An arginine, followed in its strand by a lysine and an isoleucine, marks this site on an mRNA interferase from candidate-phyla bacteria. The binder is an antibody Fv, numbered sequentially along each chain.

Target: MNDFDSWNILKQKIHARSSAFGLYANSGDVWIASLGQNIGVEQNGKGINFARPVLIVSKFNSQMVWVVPLSTKQKKVDFYFNFVDPYKQPNSLILAQLRLISTKRLKRKIYKLPKNQLDDIKNRLKTYL

Starting Fv: VH: EVKLLESGPGLVQPSQTLSLTCTVSGFSLSEFEVSWVRQPPGKGLEWIAAIWLDGVKFYNSALKSRLSINRDTSKSQVFLKMNSLQTEDTAIYFCTRTSALYGAQYWGPGTMVTVSS VL: DIQMTQSPPSLSASLGDKVTITCQASQDVSKLLAWYQQKPGKAPRQLIRYADTLDLGTPSRFSGSGSGRDFSFSISNVASEDIASYYCLQTDDLYTFGAGTKLEIK

A model of the two together, with the target as the first chain:
Amino acid sequence: MNDFDSWNILKQKIHARSSAFGLYANSGDVWIASLGQNIGVEQNGKGINFARPVLIVSKFNSQMVWVVPLSTKQKKVDFYFNFVDPYKQPNSLILAQLRLISTKRLKRKIYKLPKNQLDDIKNRLKTYL
Amino acid sequence: EVKLLESGPGLVQPSQTLSLTCTVSGFSLSEFEVSWVRQPPGKGLEWIAAIWLDGVKFYNSALKSRLSINRDTSKSQVFLKMNSLQTEDTAIYFCTRTSALYGAQYWGPGTMVTVSS
Amino acid sequence: DIQMTQSPPSLSASLGDKVTITCQASQDVSKLLAWYQQKPGKAPRQLIRYADTLDLGTPSRFSGSGSGRDFSFSISNVASEDIASYYCLQTDDLYTFGAGTKLEIK
């Protein structure tokens, strides 16, 4: 069974569950979320949960958020935002991979970014719009 | 400097309730997850409970009906209660700062709990 | 409810040997797996996170590999200070430790 078939099975299970974590998810939070198996350069998740850490940039309601994926690789390109996380580990945000997700995709809260850093990230995202 | 320190009663009797305290310093409980892990003498490690930075609580499914984890962020303390103790609950109990991404990097020294008549 | 099967339960090695310990997860955990060393009477020490990333202060003779379900941990050039028990930990769905491997030097 290829990754698209496996993701389709998991996707249906995710769709059927409640959005219990939506009440606890807020802008600035970093969560592990099921991103799935996607198309071309679109960010995929890994493992059986097709998951990856994401930053919640904006919360619209308990069901709907905009997220940007994290990467352990830092790059000197316009759409990478390099930072050091609260665990003192180098990380980056791939700003060009901004997307809507349902809060049903959220698995685990990891940490929260400082407000000033979130504001910097939002300002960088605005330059693409 | 990140530190965790467990405290507990040492000796307790079967059927009683265990109360453990983990006192942390060098980080805020509102920013990091803390877990409890136990180790029976001569045996392996067993994760038993966690409390997230936002206060959401998780328990080992085999023990869930007997466990309660709580915290007081202003006092930098995490609490574990375990009801209906049995001799099999004799173990060293550790608190540790855990993360899905970064594992369990910081541990307390552990506190020995003996469940005996 | 992820189970971790760790092998072997014990190892006996000579100084300078290379030893390998394995962990198998009951389901795919991506690379969300860590390795611990525990000496008698002490708290565990994390050596490796994210399957293959050495923690600060971990000697380079320790290594980890794997992804998905199958993971390996190796010590090259085993030294007397490596006498300990070793555990894997999956961190994808809460936390599950392997049963442990006791390393002895003969």

Nothing here is measured: structures and effects on binding are all computed. Antibody residues are labelled heavy or light; the rest belong to the target. At the start, heavy Trp52 and light Tyr95 meet that arginine, Arg108, while the heavy CDR3 reaches Pro53, Ile110 and the stretch from Asp85 to Asn91.

## Variant 1

For heavy Glu33→Gln, Val56→Ile and Phe58→Ala, predicted affinity falls sharply. The original residues graze Arg108, rest on Tyr24 and lie against Phe21, respectively. Losing the phenyl ring or the negative charge could matter, but the variant has no reliable pose to inspect.

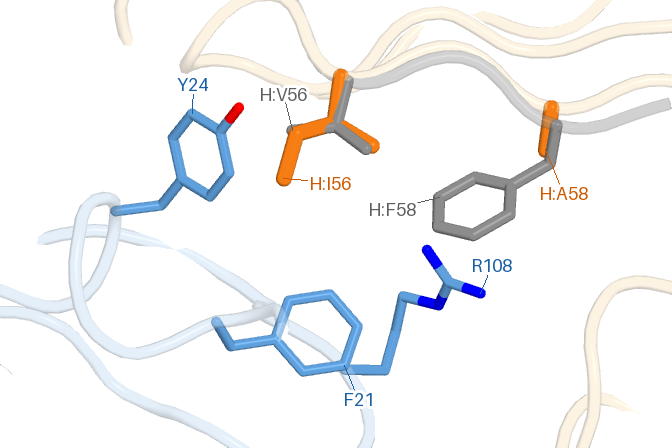
Heavy Val56→Ile and Phe58→Ala near Phe21, Tyr24 and Arg108, with old side chains gray, new ones orange and target residues blue. These views use one predicted model apiece and draw its polar contacts as dashes; the text follows the consensus of the predictions, so the two can differ.

## Variant 2

Heavy Asp54→Glu and Ser99→Tyr, with light Leu94→Ile, greatly lower modelled affinity. In the baseline, heavy Asp54 forms a salt bridge with Lys109 and heavy Ser99 sits against Tyr87. The larger replacements may not fit, though their placement is uncertain.

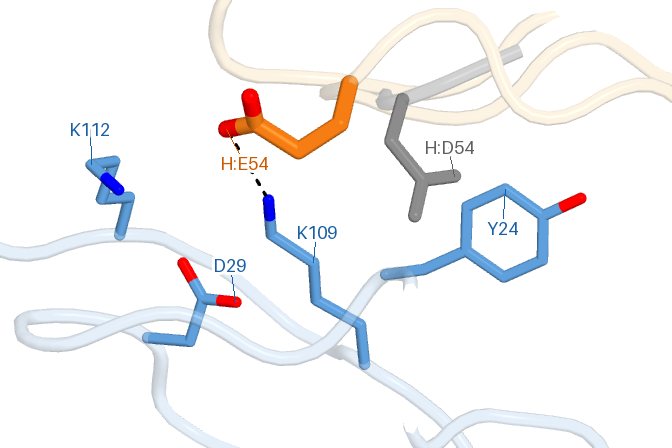
Heavy Asp54→Glu near Tyr24, Asp29 and Lys109.

## Variant 3

As a result of heavy Trp52→Asp, computed affinity increases greatly. The indole, in CDR2, lies against Phe21, Trp31, Arg108 and Lys109. The aspartate makes no lasting contact, but heavy Phe58 now settles onto Arg108. My inference is that removing bulk lets the loop seat better, and that an acid suits these basic neighbours. This becomes the baseline.

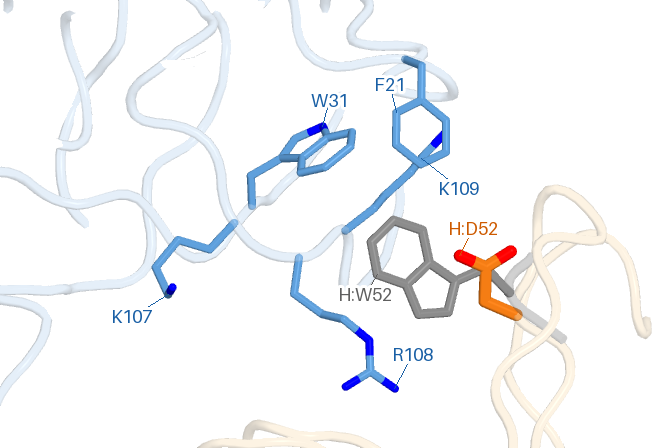
Heavy Trp52→Asp near Phe21, Trp31, Arg108 and Lys109.

## Variant 4

For heavy Asp54→Gly and Val56→Ile, with light Asp52→Ser, predicted affinity rises. The glycine gives up the Lys109 salt bridge, while the isoleucine reaches Tyr24, which the valine no longer steadily touches. Heavy Leu53 gains Ile110, and light position 52 has no stable contact either way. Better hydrophobic packing may outweigh the lost ion pair. All three mutations carry forward.

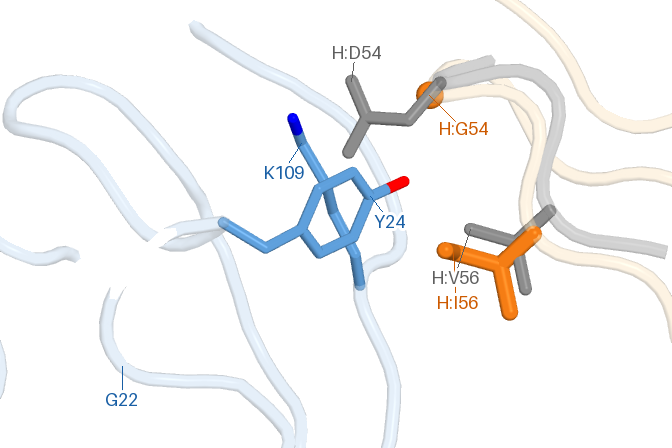
Heavy Asp54→Gly and Val56→Ile near Gly22, Tyr24 and Lys109.

## Variant 5

Heavy Gly55→Asn and Tyr102→Asp sharply lower expected affinity. Heavy Gly55 has no regular partner, but heavy Tyr102 hydrogen-bonds to Asp85 and Asn91 and lies against Tyr87 and Gln89. Aspartate would remove the ring and bring like charge toward Asp85, perhaps explaining why no dependable pose emerges.

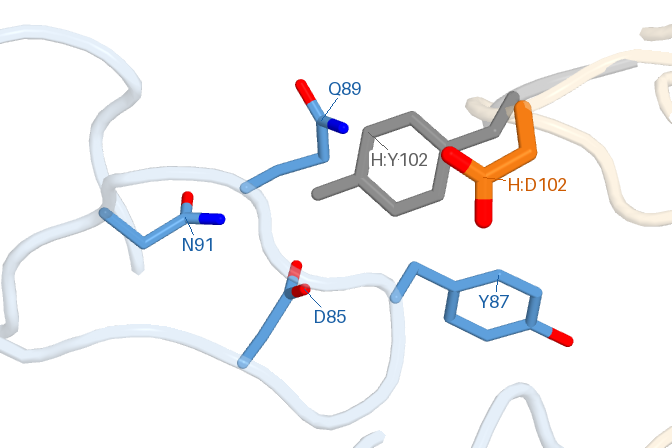
Heavy Tyr102→Asp, overlaid on the baseline pose, near Asp85, Tyr87, Gln89 and Asn91.

## Variant 6

With heavy Thr98→Phe and light Leu94→Met, computed affinity decreases steeply. Heavy position 98 only brushes Tyr87 before and after, and light position 94 loses a marginal touch on Arg108. These contacts don't explain so large a loss.

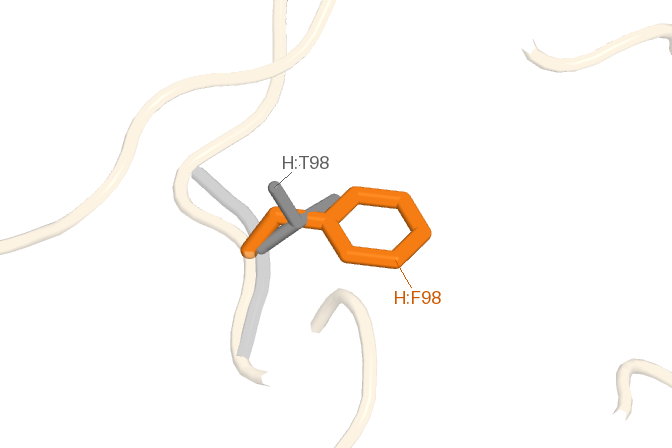
Heavy Thr98→Phe, with no target residue near enough to draw.

## Variant 7

For heavy Thr98→Val and Leu101→Phe, with light Leu94→Glu, predicted affinity falls far below the baseline. Only heavy Leu101 is well engaged beforehand, on a hydrophobic patch of Ile32, Pro53 and Ile110. A rigid ring may fit there poorly, but the variant cannot be placed with confidence.

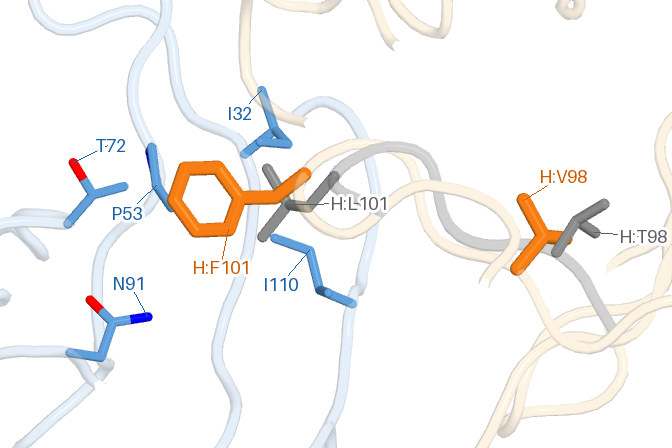
Heavy Leu101→Phe and Thr98→Val near Ile32, Pro53 and Ile110.

## Variant 8

Heavy Gly54→Leu and Ile56→Trp lower modelled affinity. The leucine picks up Trp31 and Lys109, the tryptophan adds Phe21 to Tyr24, and light Arg49 leans on Gln89. However, heavy Leu53 loses Tyr111 and heavy Phe58 leaves Arg108. The added bulk seems to displace more useful packing.

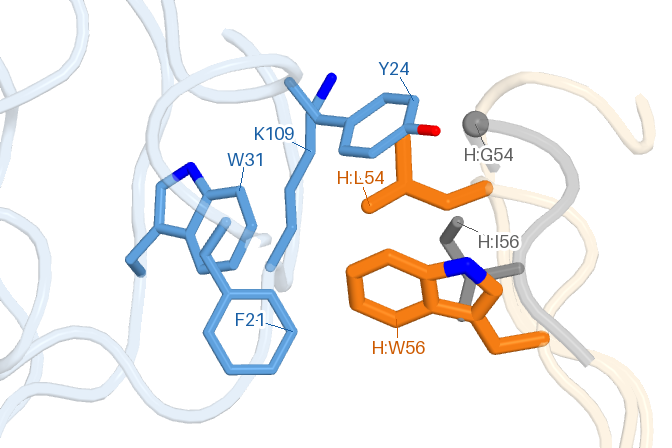
Heavy Ile56→Trp and Gly54→Leu near Phe21, Tyr24, Trp31 and Lys109.

## Variant 9

As a result of heavy Asp52→Gln and Arg97→Ile, with light Asp28→Tyr, expected affinity decreases greatly. The glutamine gains contact with Arg108 and a hydrogen bond to the Lys109 backbone, while heavy position 97 loses a faint touch on Tyr87. Light position 28 keeps its main-chain bond to Ile48. The contacts offer little explanation; losing the heavy-chain acid near Lys109 is one possibility.

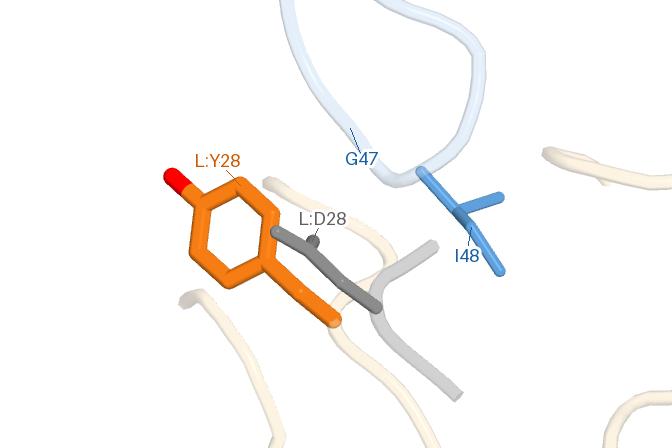
Light Asp28→Tyr near Gly47 and Ile48.

## Variant 10

For heavy Phe32→Trp and Leu101→Ile, with light Leu94→Asp, predicted affinity falls steeply. In the baseline, heavy Phe32 covers Pro86 and Tyr87, and heavy Leu101 occupies its hydrophobic patch. Both replacements stay hydrophobic, so shape may matter, but no clear pose results and the light-chain mutation could also contribute.

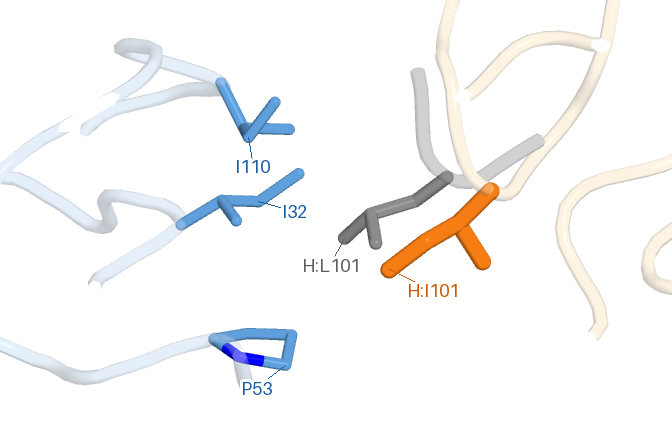
Heavy Leu101→Ile, overlaid on the baseline pose, near Ile32, Pro53 and Ile110.

## Variant 11

Heavy Gly54→Asp, with light Leu94→Arg and Tyr95→Arg, greatly lowers computed affinity. The heavy mutation restores a starting residue. Light Tyr95 normally hydrogen-bonds to Arg108, and light Leu94 grazes it. Arginines there would plausibly repel Arg108, although the new geometry is unresolved.

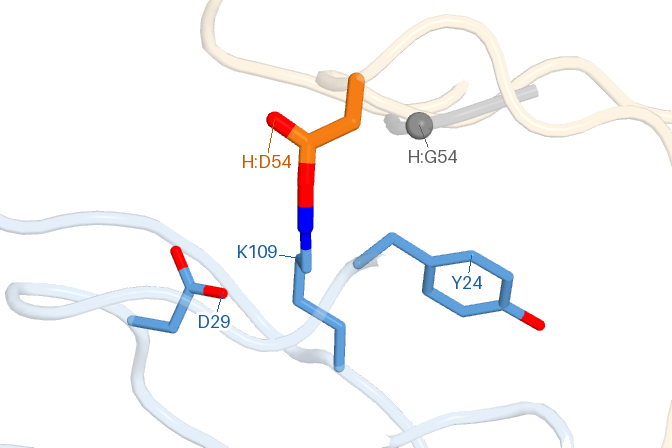
Heavy Gly54→Asp near Tyr24, Asp29 and Lys109.

## Variant 12

With heavy Ile56→Leu, Ala100→Val and Tyr102→Phe, modelled affinity decreases sharply. The leucine adds Phe21, and the valine presses on Arg108 and Ile110. The phenylalanine keeps Tyr87 and Gln89 but cannot hydrogen-bond to Asp85 or Asn91. Heavy Leu53 also loses Ile110, light Asp28 its bond to Ile48, and light Ser30 its contact with Lys46. The new packing apparently cannot repay these losses.

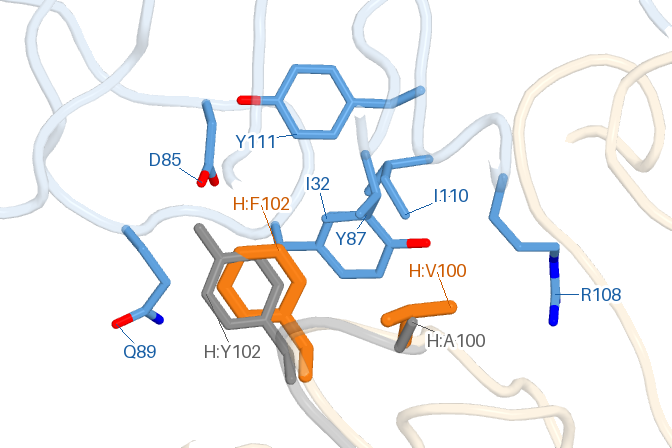
Heavy Tyr102→Phe and Ala100→Val near Asp85, Tyr87, Gln89, Arg108 and Ile110.

## Variant 13

For heavy Leu101→Arg, with light Asp28→Ser and Ser30→Arg, predicted affinity falls a long way. No trustworthy pose appears, but the old contacts suggest a reason: one new positive charge would face Ile32, Pro53 and Ile110, where burial is costly, and the other would approach Lys46.

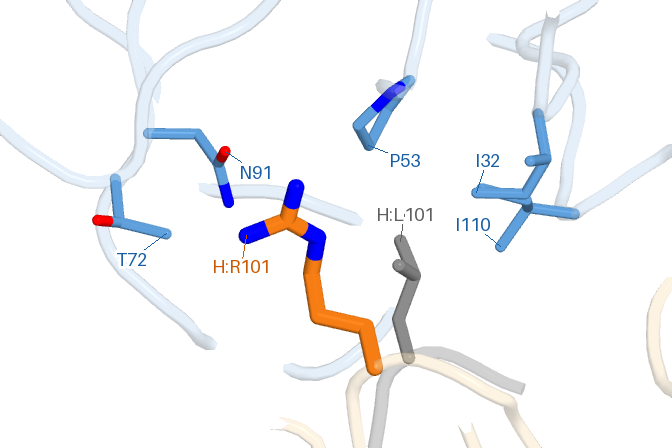
Heavy Leu101→Arg near Ile32, Pro53 and Ile110.

## Variant 14

Light Asp28→Phe and Tyr95→Trp greatly lower expected affinity. Their respective hydrogen bonds, to the Ile48 backbone and to Arg108, give way to glancing touches. Heavy Leu53 loses Ile110 and light Ser30 loses Lys46, suggesting that the bulkier residues shift the whole Fv.

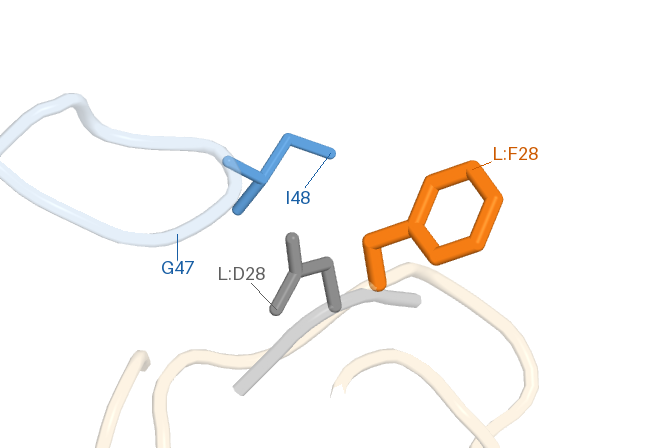
Light Asp28→Phe near Gly47 and Ile48.

## Variant 15

As a result of light Asp55→Thr and Asp92→Ser, computed affinity increases. Light Asp92 only skims Ile48 and Asn49, light Asp55 has no lasting partner, and neither replacement engages the target. The contacts leave the gain unexplained. Both mutations join the baseline.

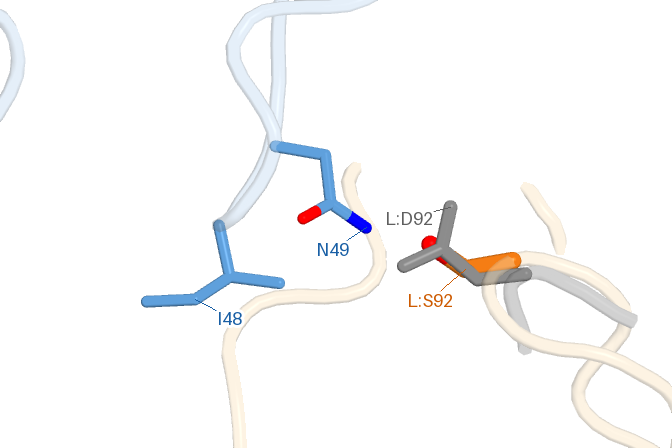
Light Asp92→Ser near Ile48 and Asn49.

## Variant 16

For heavy Tyr102→Phe alone, predicted affinity falls sharply. Only the hydroxyl is removed, yet the Fv no longer takes a well-defined pose. That points to the hydrogen bonds with Asp85 and Asn91 as an anchor, consistent with variants 5 and 12.

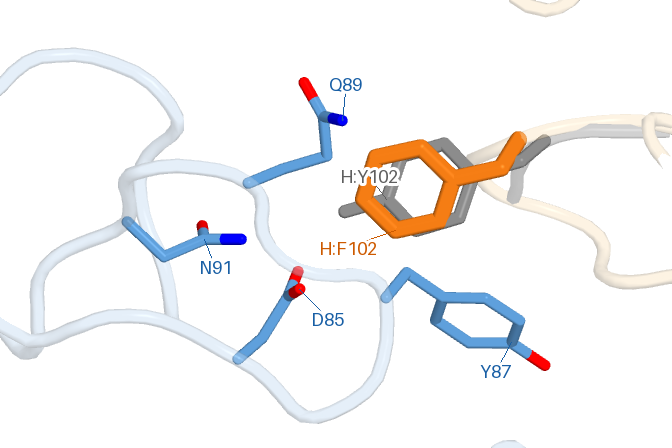
Heavy Tyr102→Phe near Asp85, Tyr87, Gln89 and Asn91.

## The resulting design

The best design is variant 15, with a confidently modelled interface and predicted binding far better than the start. It carries heavy Trp52→Asp, Asp54→Gly and Val56→Ile, plus light Asp52→Ser, Asp55→Thr and Asp92→Ser.

Final Fv: VH: EVKLLESGPGLVQPSQTLSLTCTVSGFSLSEFEVSWVRQPPGKGLEWIAAIDLGGIKFYNSALKSRLSINRDTSKSQVFLKMNSLQTEDTAIYFCTRTSALYGAQYWGPGTMVTVSS VL: DIQMTQSPPSLSASLGDKVTITCQASQDVSKLLAWYQQKPGKAPRQLIRYASTLTLGTPSRFSGSGSGRDFSFSISNVASEDIASYYCLQTSDLYTFGAGTKLEIK

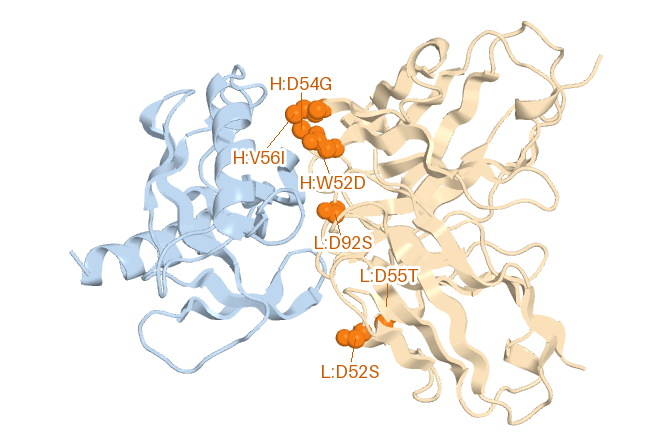
The final complex, with the target pale blue, the binder pale orange and the mutated side chains as orange spheres.

The predictions most clearly favor tyrosine at heavy 102, with its hydroxyl available to Asp85 and Asn91, and a small acid over tryptophan at heavy 52. Only these preferences rest on single mutations.

More tentatively, they favor surrounding Arg108 with a salt bridge from heavy Glu33, the ring of heavy Phe58 and a hydrogen bond from light Tyr95. Medium-sized aliphatic side chains suit the hydrophobic surfaces: heavy Leu101 on Ile32, Pro53 and Ile110, heavy Leu53 along Lys109 to Tyr111, and heavy Ile56 on Phe21 and Tyr24. Heavy Phe32 covers Pro86 and Tyr87, while the backbone of light Asp28 holds Ile48. The predictions argue against positive charge facing Arg108 or Lys46, charge in the hydrophobic patch, and extra bulk in the heavy CDR2, even when that bulk adds contacts.